# A nanobody against the helical face of an alphaproteobacterial toxin

This site on a toxin from Alphaproteobacteria posed a problem of mixed chemistry. Its largely helical surface placed leucine, isoleucine and methionine among acidic and other polar residues. A binder had to cover the nonpolar side chains without burying their charged neighbours unpaired.

Target sequence: MGQFRLTLQAEGDLDRIGAYTLEKWGMDQAIRYLTELDQTFAALAQTTALGKDRTDLRPGLISCSCNRHMIFFRRSGQGDVEILRILHERMDFDRHL

Starting nanobody (VHH): EVQLVESGGGLVQPGGSLTLSCAASGFTFDDVFMAWYRQAPGKKRELVAGIISDYIAIYMDSVKGRFTISRDNAKNSVYLQMNSLRAEDTAVYYCAATEWDLRRGRRLYYYWGQGTLVTVSS

In silico complex, binder last:
């Protein structure tokens, strides 16, 4: 199976999630939350069984939930995963993609 | 045996830069959260920056944009690049490592180095 990478936008999303969870819930919860996201990215790269088709939003777009966030990504023809955005579940996804 | 050894502390003028290093041994480096904490006299120890992987980092607000944490898994090392230093950054800086048992939702263990003193003064 392939590997994964994050776009600059997705890295920024992670930074904001980390800062928010650290401020709101403290260090232990921030570590746990970010670790679960990282493990989900790795899982997406290891199988095509995960993810929901989101062509309704953008061509080739796929999503997968992790806790309170939705991960938006696409797969290459070689199985690699590009993480595009990590948006809170209550956001208007079309506006933020 | 787990060891964390900090180096790079010293006396620096306001606006200056310093690089802290932490060499780790005795555990599987890829599986741990690595962090820098600091403790100023009369204050509680506080998280400065933490790194889960080579691309996921968290920072306290007062250092964001000035400090950069990085890790080199091949050398089992963590670094803290400190730029634009201020008097309030004066503290003993500690390297720390934590493993998580994600199946049980808890830390397995927690390790600290001995600390390295950073003094920012004219």
């Amino acid at each position: 199976m392939g590997q994964f990478r994050l776009t600059l936008q997705a890295e920024g999303d992670l930074d904001r999630i980390g800062a928010y969870t650290l401020e709101k819930w403290g260090m232990d919860q921030a570590i746990r939350y970010l670790t679960e996201l990282d493990q989900t990215f790795a899982a997406l790269a290891q199988t095509t069984a995960l993810g929901k088709d989101r062509t309704d939003l953008r061509p080739g777009l796929i999503s997968c939930s992790c806790n309170r966030h939705m991960i938006f990504f696409r797969r290459s023809g070689q199985g690699d995963v590009e993480i595009l955005r990590i948006l809170h579940e209550r956001m208007d996804f079309d506006r933020h993609l | 045996e787990v060891q964390l050894v900090e180096s790079g502390g010293g006396l620096v003028q306001p606006g200056g830069s310093l690089t802290l290093s932490c060499a780790a041994s005795g555990f599987t480096f890829d599986d741990v959260f690595m962090a820098w904490y600091r403790q100023a006299p009369g204050k509680k120890r506080e998280l400065v920056a933490g790194i889960i992987s080579d691309y996921i980092a968290i920072y306290m607000d007062s250092v964001k944009g000035r400090f950069t944490i990085s890790r080199d898994n091949a050398k089992n090392s963590v670094y803290l690049q400190m730029n634009s230093l201020r008097a309030e950054d004066t503290a003993v800086y500690y390297c720390a490592a934590t493993e998580w048992d994600l199946r049980r939702g808890r830390r397995l263990y927690y390790y600290w180095g001995q600390g390295t003193l950073v003094t920012v003064s004219s």

All structures and binding outcomes here were predicted, not measured. Numbering is sequential along each chain, not by an antibody scheme. A script chose the mutations, and each variant was built on and compared with the template, meaning the best design so far.

## The binding loops and CDR3 position 100

Phe33→Met, Ile56→Arg and Arg106→Leu together scored below the starting design, which stayed the template. The model could not place either nanobody reliably on the toxin, so the comparison was uncertain and no contacts explained it.

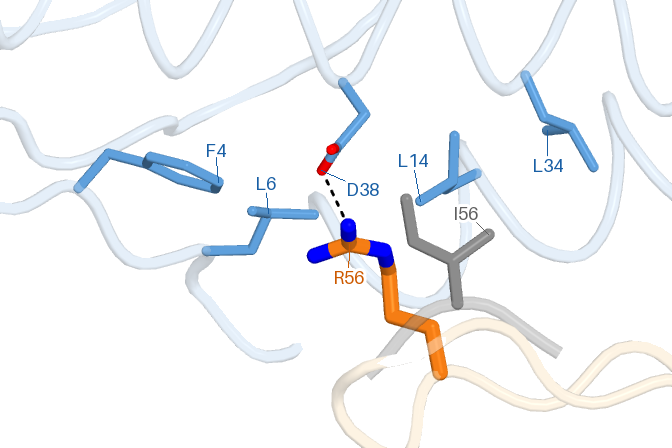
Ile56→Arg is shown with target Phe4, Leu6, Leu14, Leu34 and Asp38, with the old side chain gray, the new one orange and the target's residues blue. These views use one predicted model apiece and draw its polar contacts as dashes; a bond that most other predictions lack is treated as absent in the text.

Trp100→Val was expected to help, and it entered the template. A defined binding mode appeared, with Val100 resting against target Thr35. A compact, branched side chain plausibly fitted against the helix where the large indole had obstructed docking.

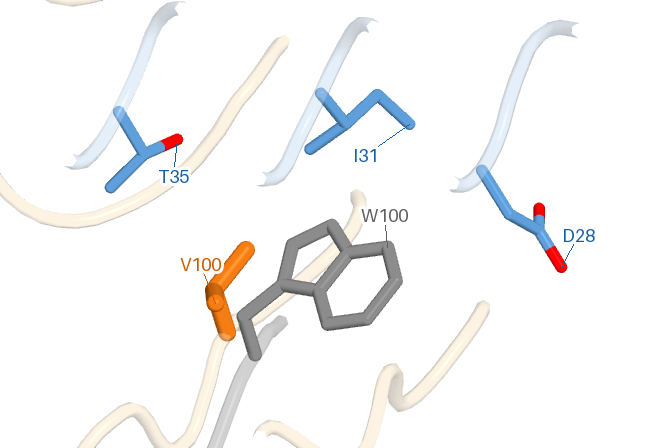
Trp100→Val is shown with target Asp28, Ile31 and Thr35.

## CDR2 and the surface around target Asp38

Tyr55→Pro made the nanobody far less likely to bind, by the model, and was dropped. The tyrosine had lain against target Phe4, Leu6, Leu14, Asp38 and Phe41 and hydrogen-bonded to that aspartate, serving both kinds of chemistry at once. With proline, no dependable complex remained. Losing the aromatic ring and hydroxyl probably mattered, although proline may also have distorted the loop.

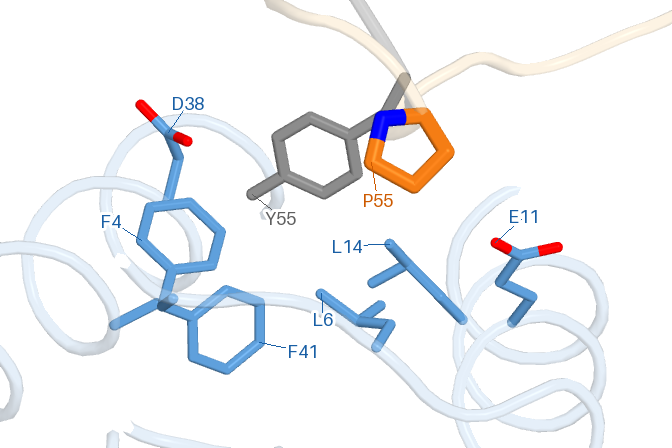
Tyr55→Pro is shown with target Phe4, Leu6, Leu14, Asp38 and Phe41.

Ile56→Val scored about level with the template and was not adopted. Isoleucine had reached target Leu14, Leu34 and Asp38, whereas the shorter valine reached only Leu14. Binder Phe33 also left target Met27, but binder Tyr37, Val100 and Tyr110 picked up target Met27, Arg32 and Ile31, respectively, perhaps offsetting the losses.

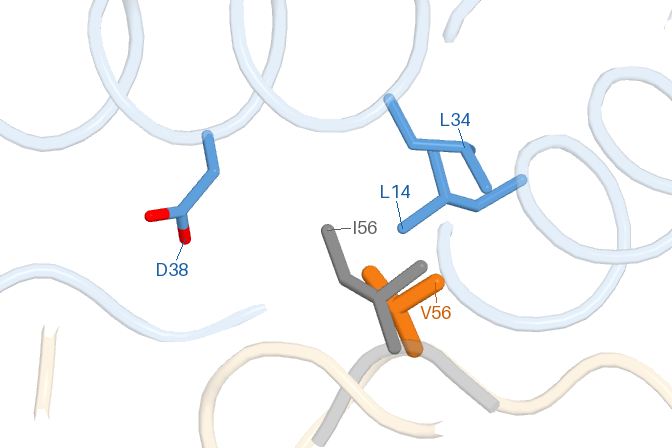
Ile56→Val is shown with target Leu14, Leu34 and Asp38.

The variant with Phe33→Trp, Ile52→Val and Val100→Tyr was expected to be a weaker binder and was set aside. Trp33 kept the contacts with target Met27 and Ile31, while Val52 fell short of target Asp38. Tyr100 exchanged target Thr35 for Asp28, Ile31 and Arg32, hydrogen-bonding to the Asp28 backbone. Binder Arg107 gained a salt bridge to target Asp28, but binder Arg106 lost its backbone hydrogen bond to target Arg32, and binder Leu108 left both target residues. The rearrangement may have cost more than it supplied.

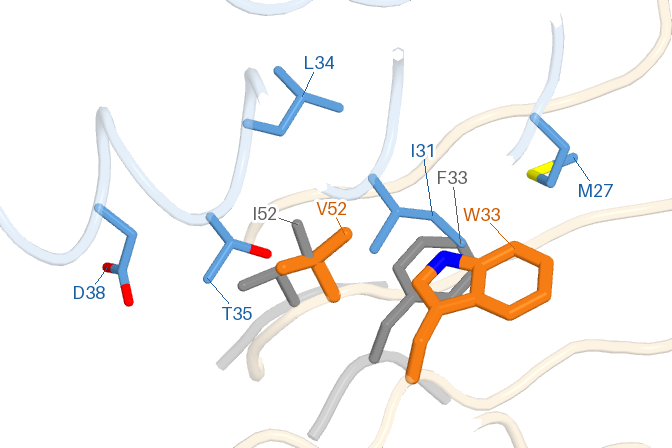
Ile52→Val and Phe33→Trp are shown with target Met27, Ile31, Leu34, Thr35 and Asp38.

Asp31→Thr, Ile52→Leu and Ile58→Leu scored above the template and were carried forward. Binder position 31 had no persistent partner before or after. Leu52 kept target Thr35 and Asp38 but released Leu34, while Leu58 kept target Gly18 and traded Met27 for Leu34. Binder Tyr55 shifted its packing from target Asp38 to Glu11. Different branching may have improved the fit while preserving nonpolar character, but no single mutation could be credited.

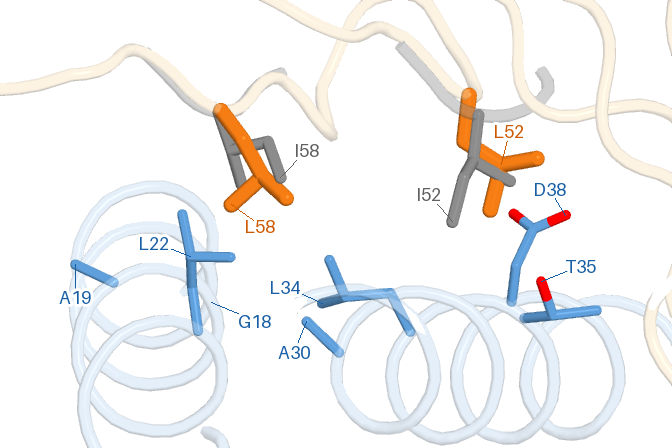
Ile58→Leu and Ile52→Leu are shown with target Gly18, Leu34, Thr35 and Asp38.

Combining Tyr55→Trp, Ile56→Lys and Val100→His was expected to hurt badly, so the template stood. The old residues had covered target Phe4, Leu6 and Glu11 from position 55, Leu14, Leu34 and Asp38 from 56, and Thr35 from 100. The variant had no convincing placement. Larger rings and a charge beside the target's leucines were both possible causes.

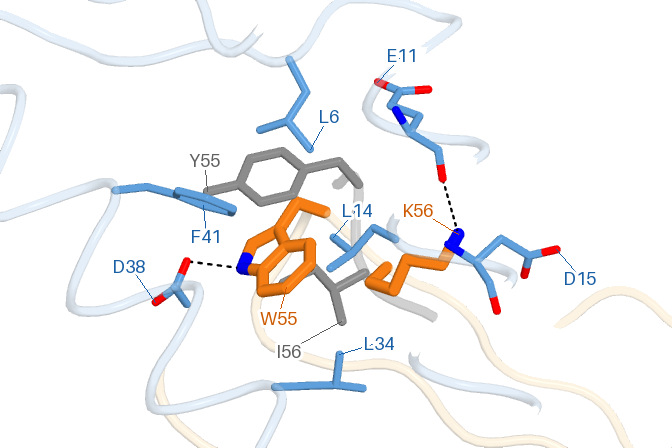
Tyr55→Trp and Ile56→Lys are shown with target Leu6, Glu11, Leu14, Leu34 and Asp38.

## CDR1 at target Ile31

Phe33→Pro scored far below the template and was discarded. Phenylalanine had covered target Ile31, whereas proline only grazed target Thr35. Binder Leu52 moved from target Asp38 to Ile31, and binder Tyr55 and Leu102 lost target Glu11 and Glu36, respectively. Changes across all three loops suggested that the ring, or the backbone shape at position 33, helped to seat the whole nanobody.

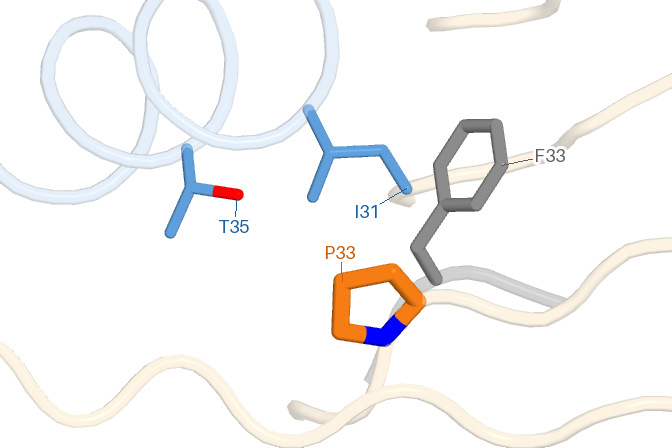
Phe33→Pro is shown with target Ile31 and Thr35.

## CDR2 and CDR3 together

With Tyr55→Phe, Ile56→Arg, Leu108→Gln and Tyr110→His, the nanobody was expected to be a much weaker binder. In the template, which was retained, Leu108 lay against target Asp28 and Arg32, and Tyr110 hydrogen-bonded to target Asp28. The variant could not be docked with confidence. It lacked both tyrosine hydroxyls and put polar groups at two nonpolar packing positions, any of which might have contributed.

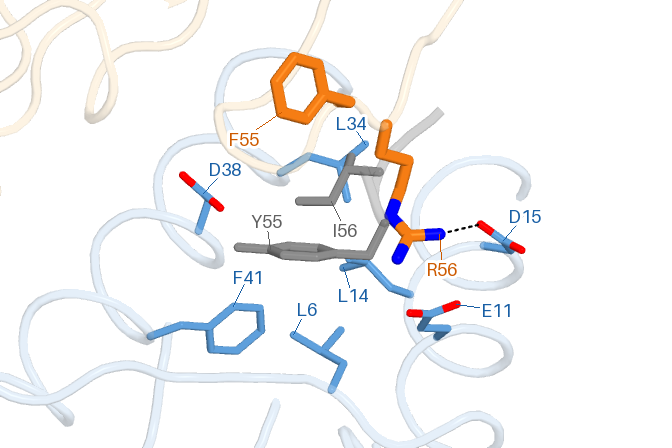
Ile56→Arg and Tyr55→Phe are shown with target Leu6, Glu11, Leu14, Leu34 and Asp38.

Leu52→Phe, Arg106→Tyr and Leu108→Phe made binding far less likely, by the model, and were rejected. Arg106 had formed a salt bridge with target Glu36 and a backbone hydrogen bond to target Arg32, while the leucines had lain along the same helix. No clear binding mode survived, possibly because the rigid rings crowded that surface.

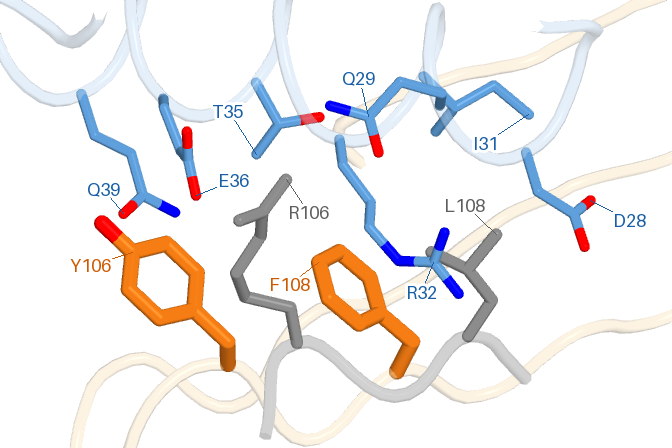
Arg106→Tyr and Leu108→Phe are overlaid on the template's pose beside target Asp28, Arg32 and Glu36.

A variant carrying Leu58→Glu, Val100→Ile, Leu108→Phe and Tyr110→Phe scored far lower, leaving the template unchanged. Its position on the toxin was unresolved. Glutamate introduced a charge where leucine had met target Gly18 and Leu34, and Phe110 had no hydroxyl to offer target Asp28. Either was a plausible liability, as was the added bulk at binder positions 100 and 108.

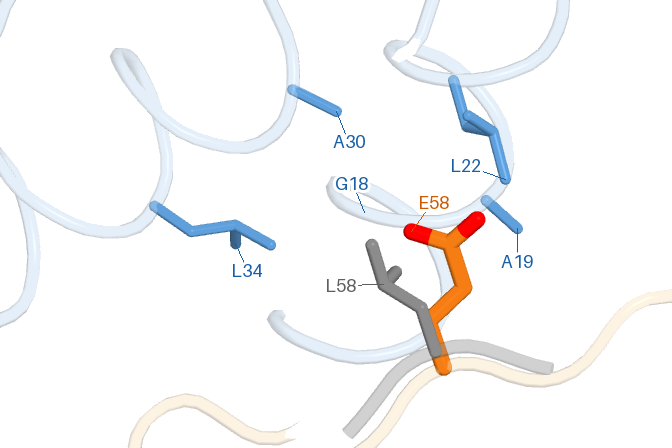
Leu58→Glu is overlaid on the template's pose beside target Gly18, Ala19, Leu22, Ala30 and Leu34.

Leu52→Tyr, Val100→Ala and Leu108→Tyr were expected to hurt severely and were not kept. Again the model found no trustworthy complex. Alanine may have been too short to replace valine against target Thr35, and the tyrosines too large for the leucines' places near target Asp38 and Arg32.

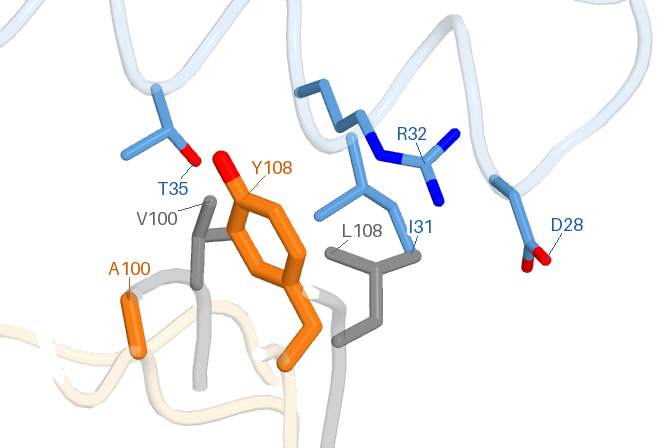
Leu108→Tyr and Val100→Ala are overlaid on the template's pose beside target Asp28, Ile31, Arg32 and Thr35.

## CDR3 along target Arg32 and Glu36

Thr98→Leu, Arg106→Tyr and Tyr110→Ile scored below the template and went no further. Leu98 still touched target Ile31. Tyr106 replaced the salt bridge to target Glu36 with a hydrogen bond and lacked the backbone bond to target Arg32, while Ile110 lost hold of target Asp28. Binder Val100 and Leu108 also left target Thr35 and Arg32, respectively. A new hydrogen bond from binder Tyr55 to the target Leu6 backbone apparently did not compensate for the looser CDR3.

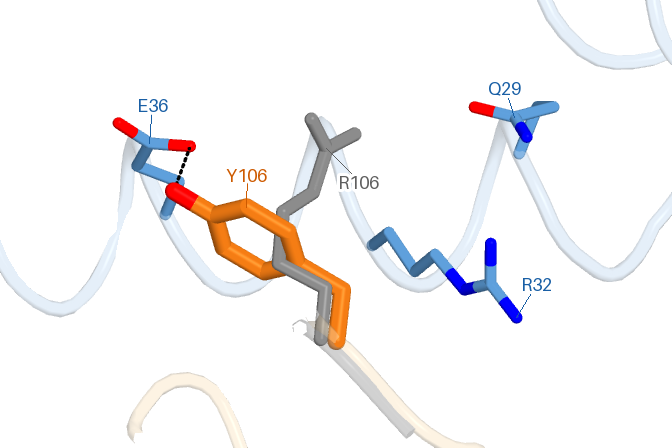
Arg106→Tyr is shown with target Gln29, Arg32 and Glu36.

The variant with Ser53→Thr, Ala57→Asn, Leu102→Phe and Arg106→Gly was expected to be a stronger binder and became the template. Thr53, like serine, only brushed target Asp38, and Asn57 lost a marginal contact with target Asp15. Phe102 spread across target Thr35, Glu36 and Gln39, where leucine had met only Glu36, and binder Val100 gained target Arg32. Gly106 gave up the salt bridge and side-chain packing but kept the backbone hydrogen bond to target Arg32, without holding a positive charge beside it. Broader packing and reduced repulsion were both reasonable explanations, though neither was isolated.

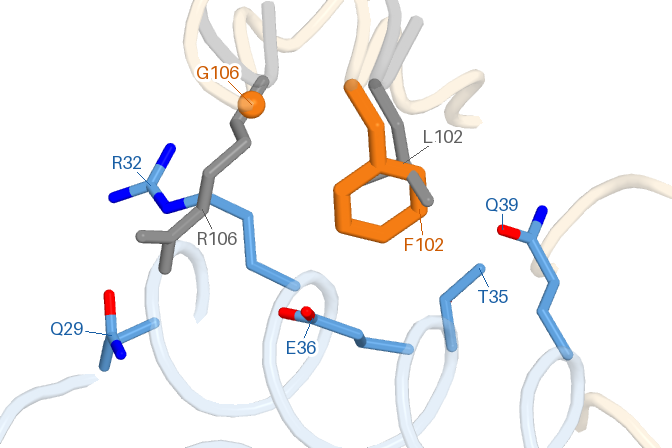
Leu102→Phe and Arg106→Gly are shown with target Arg32, Thr35, Glu36 and Gln39.

After Val100→Asn, Phe102→Asn and Gly106→Tyr, the nanobody was less likely to bind, by the model, and the template was kept. Tyr106 preserved the backbone bond, but neither asparagine maintained the earlier packing on target Arg32, Thr35, Glu36 and Gln39. Binder Leu108 gained target Ile31, while CDR2 lost contacts with target Leu14, Met27 and Asp38. This polar stretch of helix seemed to prefer nonpolar cover to small amides.

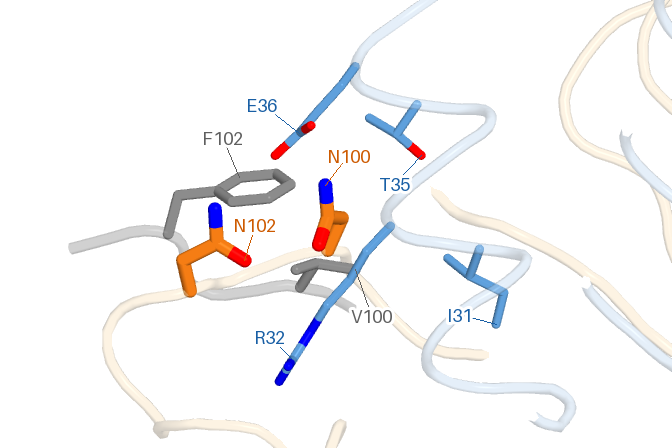
Phe102→Asn and Val100→Asn are shown with target Ile31, Arg32, Thr35 and Glu36, with the template overlaid on the variant's pose.

## The rim of CDR1 and CDR2

Asp30→Ser, Val32→Ala and Asn57→Thr were expected to help and were adopted. Binder positions 30 and 32 had no lasting contact before or after, Thr57 gained only a glancing one with target Asp15, and binder Val100 lost target Arg32. These contacts did not explain the gain.

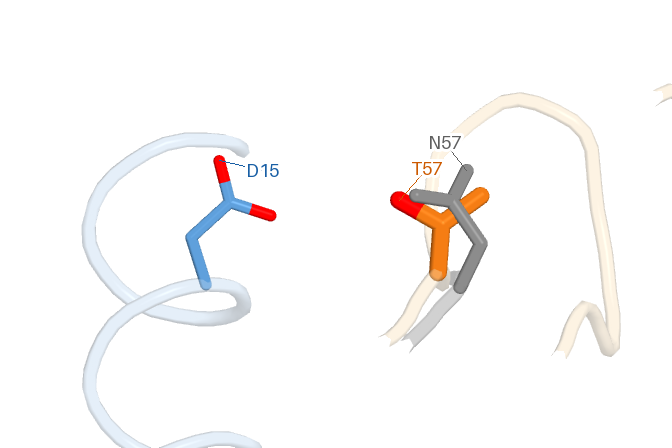
Asn57→Thr is shown with target Asp15.

## The whole interface

That variant was the best overall, scoring far above the start with a confidently predicted interface. It carried Asp30→Ser, Asp31→Thr, Val32→Ala, Ile52→Leu, Ser53→Thr, Ala57→Thr, Ile58→Leu, Trp100→Val, Leu102→Phe and Arg106→Gly.

Final sequence: EVQLVESGGGLVQPGGSLTLSCAASGFTFSTAFMAWYRQAPGKKRELVAGILTDYITLYMDSVKGRFTISRDNAKNSVYLQMNSLRAEDTAVYYCAATEVDFRRGGRLYYYWGQGTLVTVSS

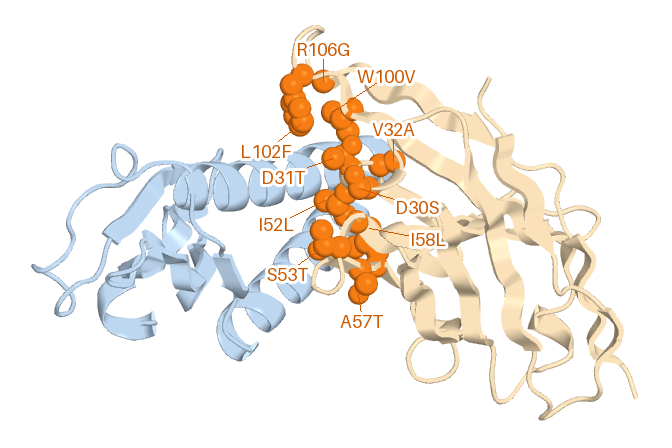
The final complex is shown with the target pale blue, the binder pale orange and side chains that differ from the start as orange spheres.

The predictions favored aromatic and aliphatic cover for the toxin's nonpolar surface. Binder Tyr55 lay against target Phe4, Leu6 and Phe41 and hydrogen-bonded to Asp38. Binder Leu52, Ile56 and Leu58 covered the area around target Leu14, Leu34 and Asp38, with valine tolerated at 56. Binder Phe33 covered target Ile31 and shared target Met27 with framework Leu47.

In CDR3, they favored a compact valine at 100 against target Thr35, a phenylalanine at 102 reaching target Gln39, a leucine at 108 over target Asp28 and Arg32, and a tyrosine at 110 hydrogen-bonded to target Asp28. Glycine sufficed at 106, where the backbone bonded to target Arg32.

The clearest things to avoid, each isolated by a single mutation, were proline at binder positions 33 or 55 and tryptophan at 100. Combined variants argued more tentatively against charge at 56 or 58, aromatic rings at 52 or 108, small polar residues at 100 and 102, and replacement of Tyr110.